Engineer: The target is a core-binding (CB) domain-containing protein from Cyanophyceae.

Target sequence: MQPPPKKLLDQVRDAIRLKHYAYRTEETYVQWIRRYILFHNKRHPKEMGNAEIEAFLTHLAVEGQVSASTQNQALSALLFLYRAVLNLEMLGIDAVRAKQPQYGL

Starting minibinder: NKKAKKLLKKLRPEAEKFVEKKAKKKKDTYNAEFKLEDEIQRQYNKAAKKKNYDYDALDDFMDEISDKYMKKRKKKLSQ

Structure prediction before any mutation:
Amino acid sequence: MQPPPKKLLDQVRDAIRLKHYAYRTEETYVQWIRRYILFHNKRHPKEMGNAEIEAFLTHLAVEGQVSASTQNQALSALLFLYRAVLNLEMLGIDAVRAKQPQYGL
Amino acid sequence: NKKAKKLLKKLRPEAEKFVEKKAKKKKDTYNAEFKLEDEIQRQYNKAAKKKNYDYDALDDFMDEISDKYMKKRKKKLSQ
Repeated sequence: MQPPPKKLLDQVRDAIRLKHYAYRTEETYVQWIRRYILFHNKRHPKEMGNAEIEAFLTHLAVEGQVSASTQNQALSALLFLYRAVLNLEMLGIDAVRAKQPQYGL
Repeated sequence: NKKAKKLLKKLRPEAEKFVEKKAKKKKDTYNAEFKLEDEIQRQYNKAAKKKNYDYDALDDFMDEISDKYMKKRKKKLSQ
């Protein structure tokens, strides 16, 4: 029999609403999580971790040429996914470094 | 809902054409894709309103458009 899985993005929405975040945050996080999964060939986030997060963020900076603030938004969405939605402790994620524009030297 | 699904059906050809054109550009392609997704979300919110909101239809549509963009983008960058 087919399992009746709740879609991951619906789980994300439920978690955001439980945390009382703004609706715009819900839309933004869903978009970032979708992009992350697609970037990794539709692998389930439970099978991924720090290396996959860093690869995605590096891709955004290098090939997507997004700003540091945009990268931080993506990182925030991905951390929310793992911690609040999947209930996985992402040990060592606190050191993920978003690429920033060079200022001065 | 039928009204929101009809909107997505109307938007699909334009979204696919946009994706095909923009995924081939070397720079600023994610910015253009992000703006497309925001515009689709905005129009869907307006058409669907809360009582007619179908997250499954919206998610499937967005997934297909984003996947098409990313597949073409990866192909371009792997040359």

Analyst: Every structure and binding outcome here is computed rather than measured.

Engineer: Is the binder mutation F34Y favourable or unfavourable for binding?

Analyst: Strongly unfavourable, the prediction says. Binder Phe34, in helix 2, rests against target Trp32 and Arg35. With tyrosine, no reliable complex emerges, suggesting that the site accommodates an added hydroxyl poorly. The starting design remains the parent.

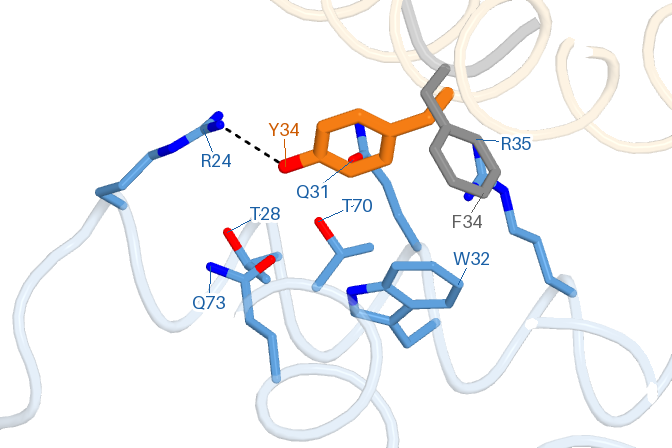
F34Y near target Gln31, Trp32 and Arg35, with the old side chain gray, the new one orange and target residues blue. The close-ups each come from a single predicted structure, whose polar contacts are dashed; a bond that most other predictions lack is treated as absent in the text.

Engineer: What consequence does K74F have for binding?

Analyst: Predicted binding becomes much stronger. Binder Lys74, in a loop after helix 3, touches target Phe39 and hydrogen-bonds to its backbone. Phenylalanine instead lies against target His59, Glu63 and Gly64, where its flat ring plausibly covers the surface well. Binder Leu77 shifts from target Glu63 to Phe39, and binder Glu33 gains a salt bridge to target Arg35. This variant becomes the parent.

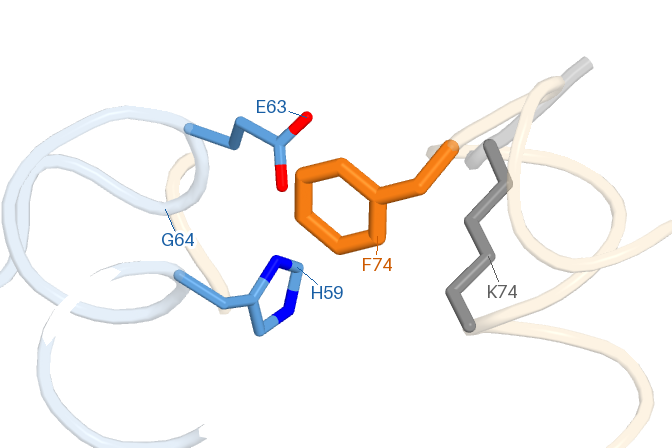
K74F beside target His59, Glu63 and Gly64, with the old binder overlaid on the new pose.

Engineer: On this parent, does F34Y increase binding, decrease it or leave it unchanged?

Analyst: It decreases predicted binding. The ring trades target Trp32 and Arg35 for Gln31. Three polar links also disappear: binder Glu37 to target Arg35, binder Asp38 to target Gln31, and binder Asp56 to target Lys7. The hydroxyl seems to unsettle the surrounding interface, so Phe34 stays.

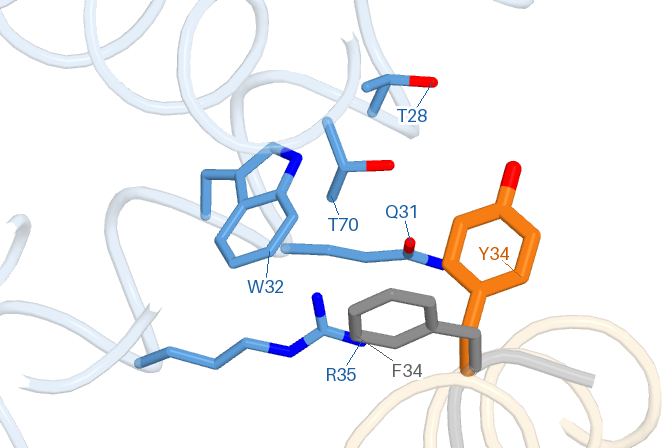
F34Y among target Gln31, Trp32 and Arg35.

Engineer: Does D63N leave binding better or worse than the parent's?

Analyst: Better, in the model. Binder Asp63, in helix 3, lies against target Arg34 and forms a salt bridge with it. Asparagine keeps the packing and makes a hydrogen bond instead. Binder Asp59 also pairs with that arginine, so a second nearby negative charge may be unnecessary. The parent now carries K74F and D63N.

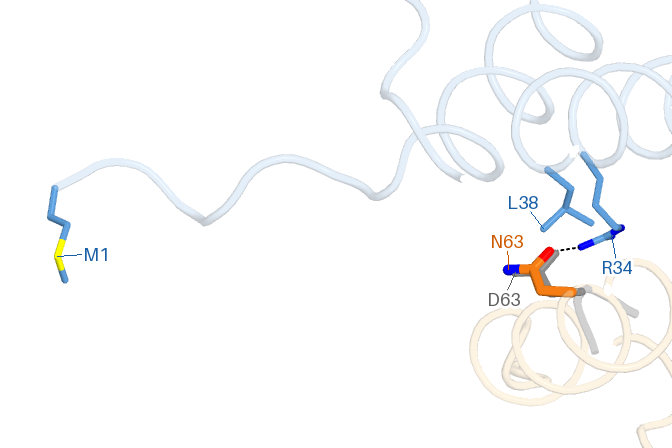
D63N beside target Arg34 and Leu38.

Engineer: How does predicted affinity change with F34Y on that background?

Analyst: It falls sharply. Binder Phe34 here nestles against target Gln31, Trp32 and Arg35, while the tyrosine variant finds no dependable binding position. The mutation fares poorly on three backgrounds, which points to the site itself.

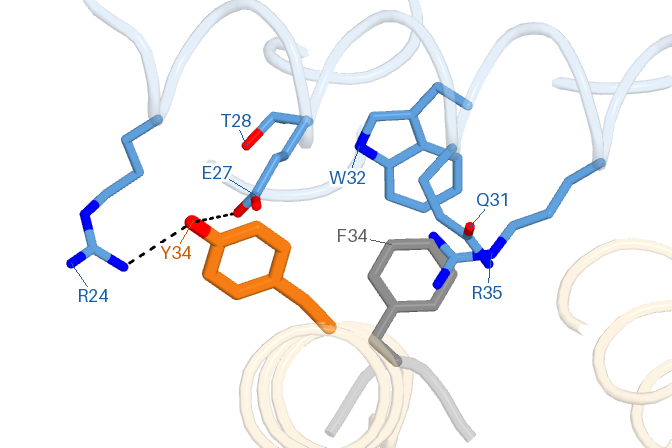
F34Y with target Gln31, Trp32 and Arg35 nearby.

Engineer: Does Y53L cost us anything in binding?

Analyst: No, predicted binding holds about level. Binder Tyr53, in the loop before helix 3, hydrogen-bonds to target Tyr23 in the starting design but has no lasting contact in this parent. Leucine has none either, which probably explains the tolerance. Binder Thr29 picks up target Gly64, but without a clear gain the parent stays.

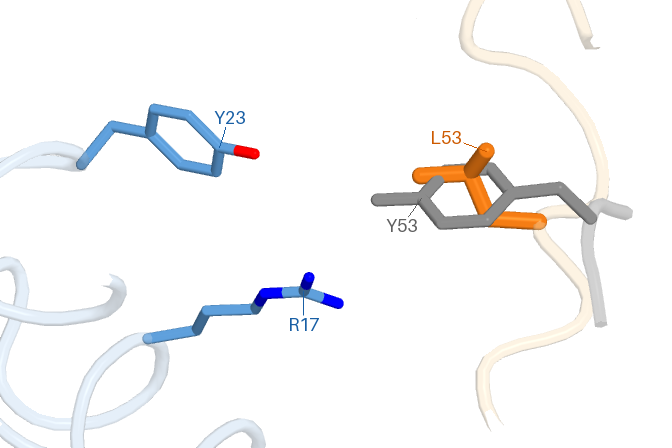
Y53L near target Arg17 and Tyr23.

Engineer: Is D56S favourable or unfavourable?

Analyst: It is predicted to be unfavourable. Binder Asp56, in helix 3, packs and forms a salt bridge with target Lys7, though it sits near the like-charged target Asp10. Serine retains only a hydrogen bond to the lysine. Small packing changes occur elsewhere, but the lost attraction apparently outweighs any relief from repulsion. Asp56 stays.

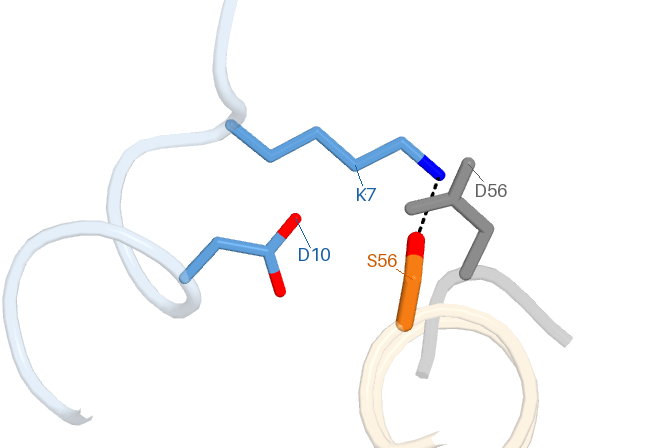
D56S beside target Lys7 and Asp10.

Engineer: What does A32N do to binding?

Analyst: Modelled binding becomes much weaker, with no convincing complex. Binder Ala32 has no persistent target contact, so the contacts don't explain this. Asparagine favours helices less than alanine and might destabilise helix 2. We keep alanine.

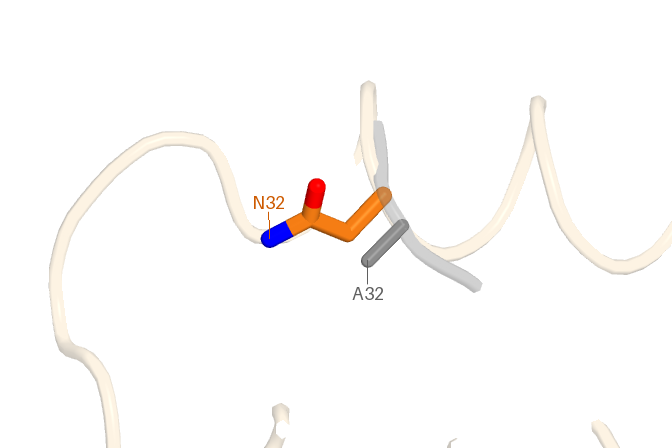
A32N, with no target residue close enough to be drawn.

Engineer: How would you classify the effect of M62I on binding?

Analyst: As a large predicted decrease. Binder Met62, in helix 3, leans on target Arg34, and with isoleucine the binder has no trustworthy placement. Flexible methionine may follow the arginine's long side chain in a way that stiffer, branched isoleucine cannot. Met62 stays.

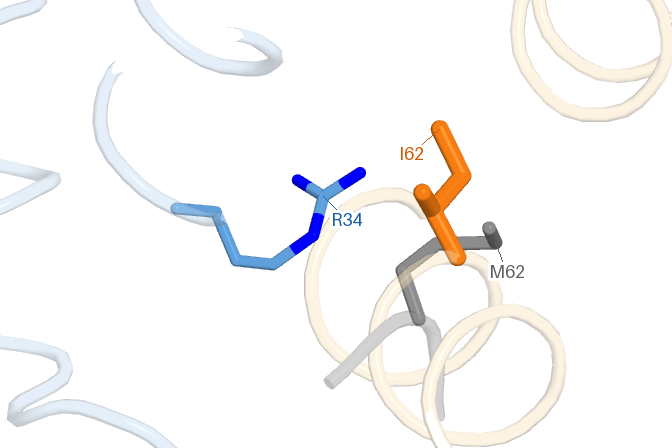
M62I next to target Arg34.

Engineer: Is binding better or worse with D38E?

Analyst: Far worse, as computed. Binder Asp38, in helix 2, forms a salt bridge with target Arg24 and a hydrogen bond with Gln31, despite the negative Glu27 nearby. Glutamate only grazes target Gln31, and binder Phe34 loses its contact with that residue. The charge is the same, so the extra length probably misplaces the carboxylate. We keep aspartate.

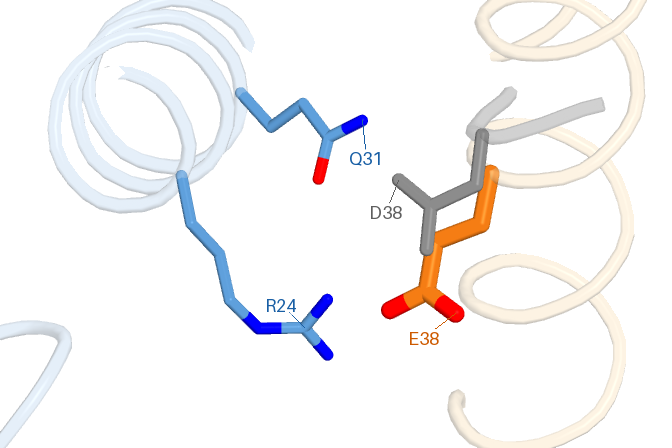
D38E near target Arg24 and Gln31.

Engineer: Describe the change in predicted affinity with E33A.

Analyst: It drops steeply. Binder Glu33, in helix 2, pairs with target Arg35, which alanine hardly reaches. Binder Met70 also loses target Leu38 and Phe39, and binder Leu77 loses that phenylalanine too. The salt bridge may help hold the wider interface in place, and we retain it.

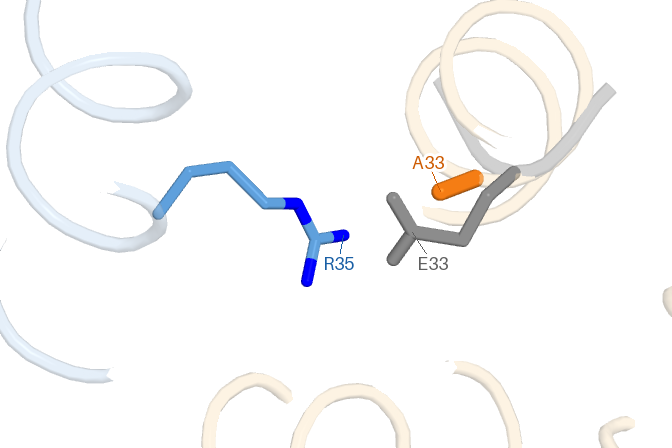
E33A facing target Arg35.

Engineer: Is there a binding cost to Y30F?

Analyst: Yes, a large predicted loss. Binder Tyr30, in helix 2, sits against target Arg35 and Leu60 and hydrogen-bonds to His59. Phenylalanine keeps the ring but lacks the hydroxyl, and no credible complex results. That hydrogen bond likely helps position the binder, so Tyr30 stays.

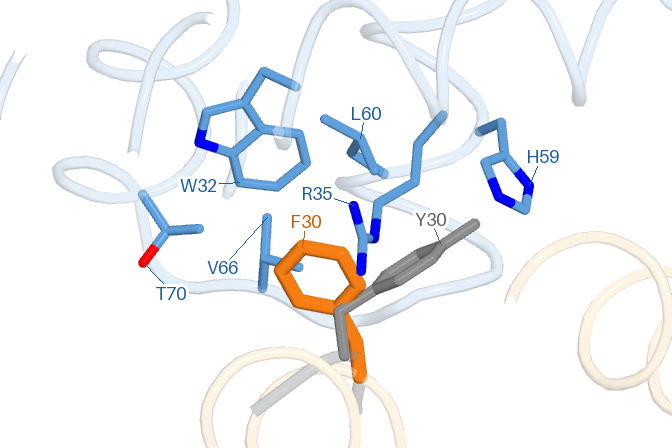
Y30F near target Arg35, His59 and Leu60, with the variant overlaid on the parent's pose.

Engineer: Is R73K favourable for binding, or unfavourable?

Analyst: Unfavourable, according to the prediction. Binder Arg73, in helix 3, just brushes target Glu63. Lysine makes no regular contact, although binder Thr29 gains packing and a backbone hydrogen bond at target Gly64. Arginine's reach may help, but so faint a contact explains little. The parent is unchanged.

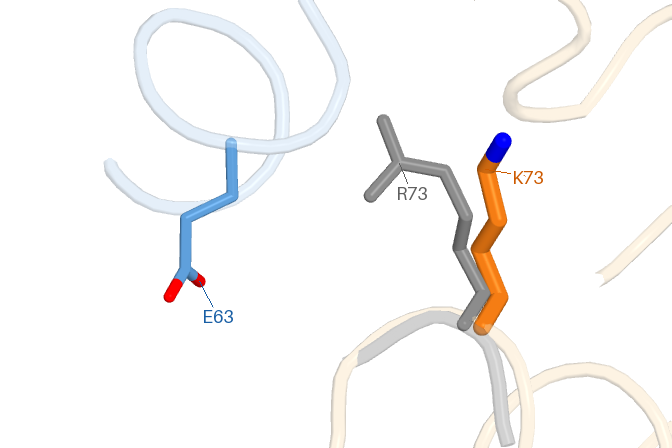
R73K near target Glu63.

Engineer: What follows for binding from D59V?

Analyst: It is expected to become far weaker. Binder Asp59, in helix 3, touches target Leu9 and bridges Arg13 and Arg34, though target Asp10 is close. Valine cannot pair with either arginine and suits a helix poorly, which may be why the variant has no well-defined bound position. Asp59 stays.

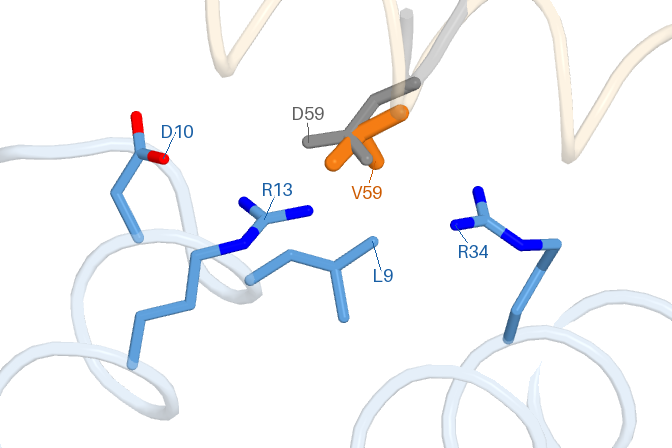
D59V among target Leu9, Asp10, Arg13 and Arg34, with the variant superimposed on the parent's pose.

Engineer: With S66F, is binding increased, decreased or unchanged?

Analyst: Essentially unchanged in the model. Binder Ser66, in helix 3, hydrogen-bonds to target Arg35, and phenylalanine packs against it instead. Binder Asp28 and Tyr30 gain contact with target Val66, and the tyrosine also meets target Trp32. However, binder Tyr30 loses its bond to target His59, and binder Phe74 leaves target Gly64. Gains and losses seem to cancel, and we keep serine.

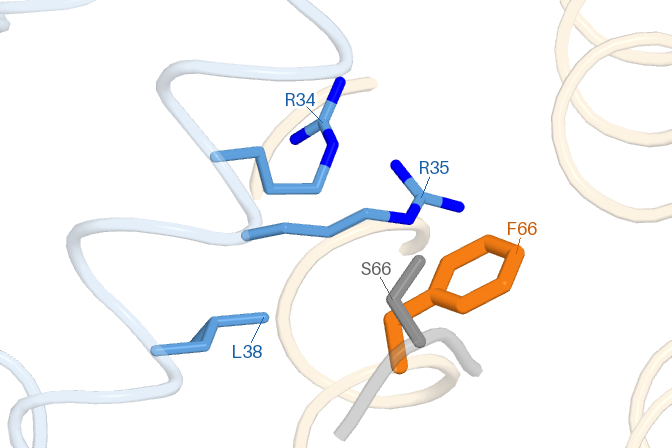
S66F beside target Arg34, Arg35 and Leu38.

Engineer: Does F34R bind better or worse than the parent?

Analyst: Much worse, by prediction, with no reliable pose. Arginine replaces the binder ring that rests on target Gln31, Trp32 and Arg35, and may be repelled by that last residue. Like tyrosine, it adds length and polarity where a plain hydrophobic ring appears to fit. Phe34 stays.

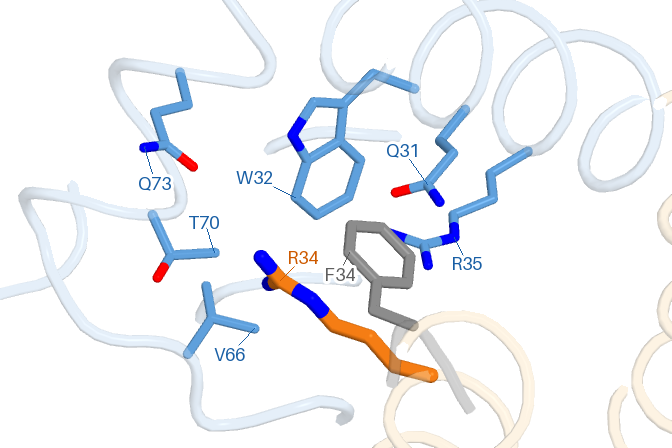
F34R among target Gln31, Trp32 and Arg35.

Engineer: How does predicted affinity respond to E33D?

Analyst: It falls a long way. Aspartate keeps the charge of binder Glu33 but is one carbon shorter, and the salt bridge to target Arg35 fades to a marginal contact. Binder Glu37 also loses target Gln31, and binder Phe74 loses target Gly64. Together with the alanine variant, this suggests that the position needs reach as well as charge. We keep glutamate.

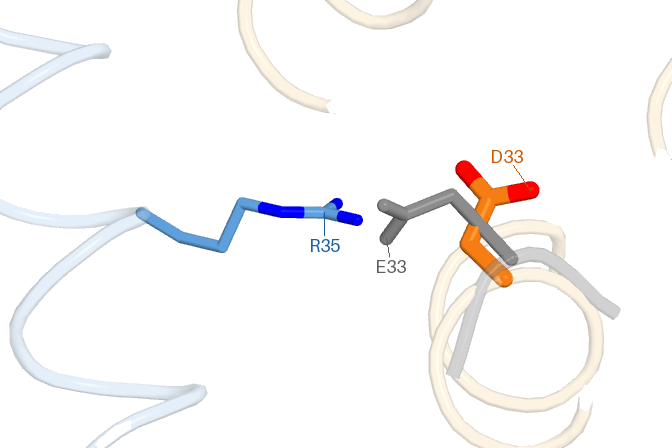
E33D facing target Arg35.

Engineer: Which design is best overall?

Analyst: The one carrying K74F and D63N. It has a confidently modelled interface and is predicted to bind far better than the starting design.

Its sequence: NKKAKKLLKKLRPEAEKFVEKKAKKKKDTYNAEFKLEDEIQRQYNKAAKKKNYDYDALDDFMNEISDKYMKKRFKKLSQ

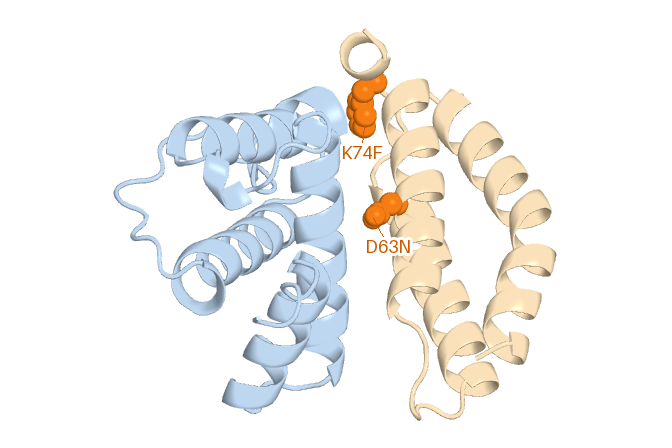
The final complex, with the target pale blue, the binder pale orange and the side chains that differ from the start as orange spheres.

Engineer: What does this target want from a binder?

Analyst: The predictions favour well-fitted aromatic rings alongside acids that meet the target's positive residues. The rings are binder Phe34 against target Gln31, Trp32 and Arg35, binder Tyr30 bonded to target His59, and binder Phe74 over target His59, Glu63 and Gly64. Binder Met70 and Leu77 cover target Phe39.

The acids need suitable lengths: glutamate at binder 33 for target Arg35, and aspartate at binder 38 for target Arg24, at 56 for target Lys7, and at 59 for target Arg13 and Arg34. That last arginine is also served by flexible methionine at binder 62 and neutral asparagine at 63.

Binder positions 53 and 66 tolerate the mutations tried, without clear benefit. The predictions argue against tyrosine or arginine at binder 34, removing the hydroxyl at 30, isoleucine at 62, and losing those acids or resizing the ones at 33 and 38. They also favour keeping binder Ala32 and Arg73, for reasons the contacts leave unclear.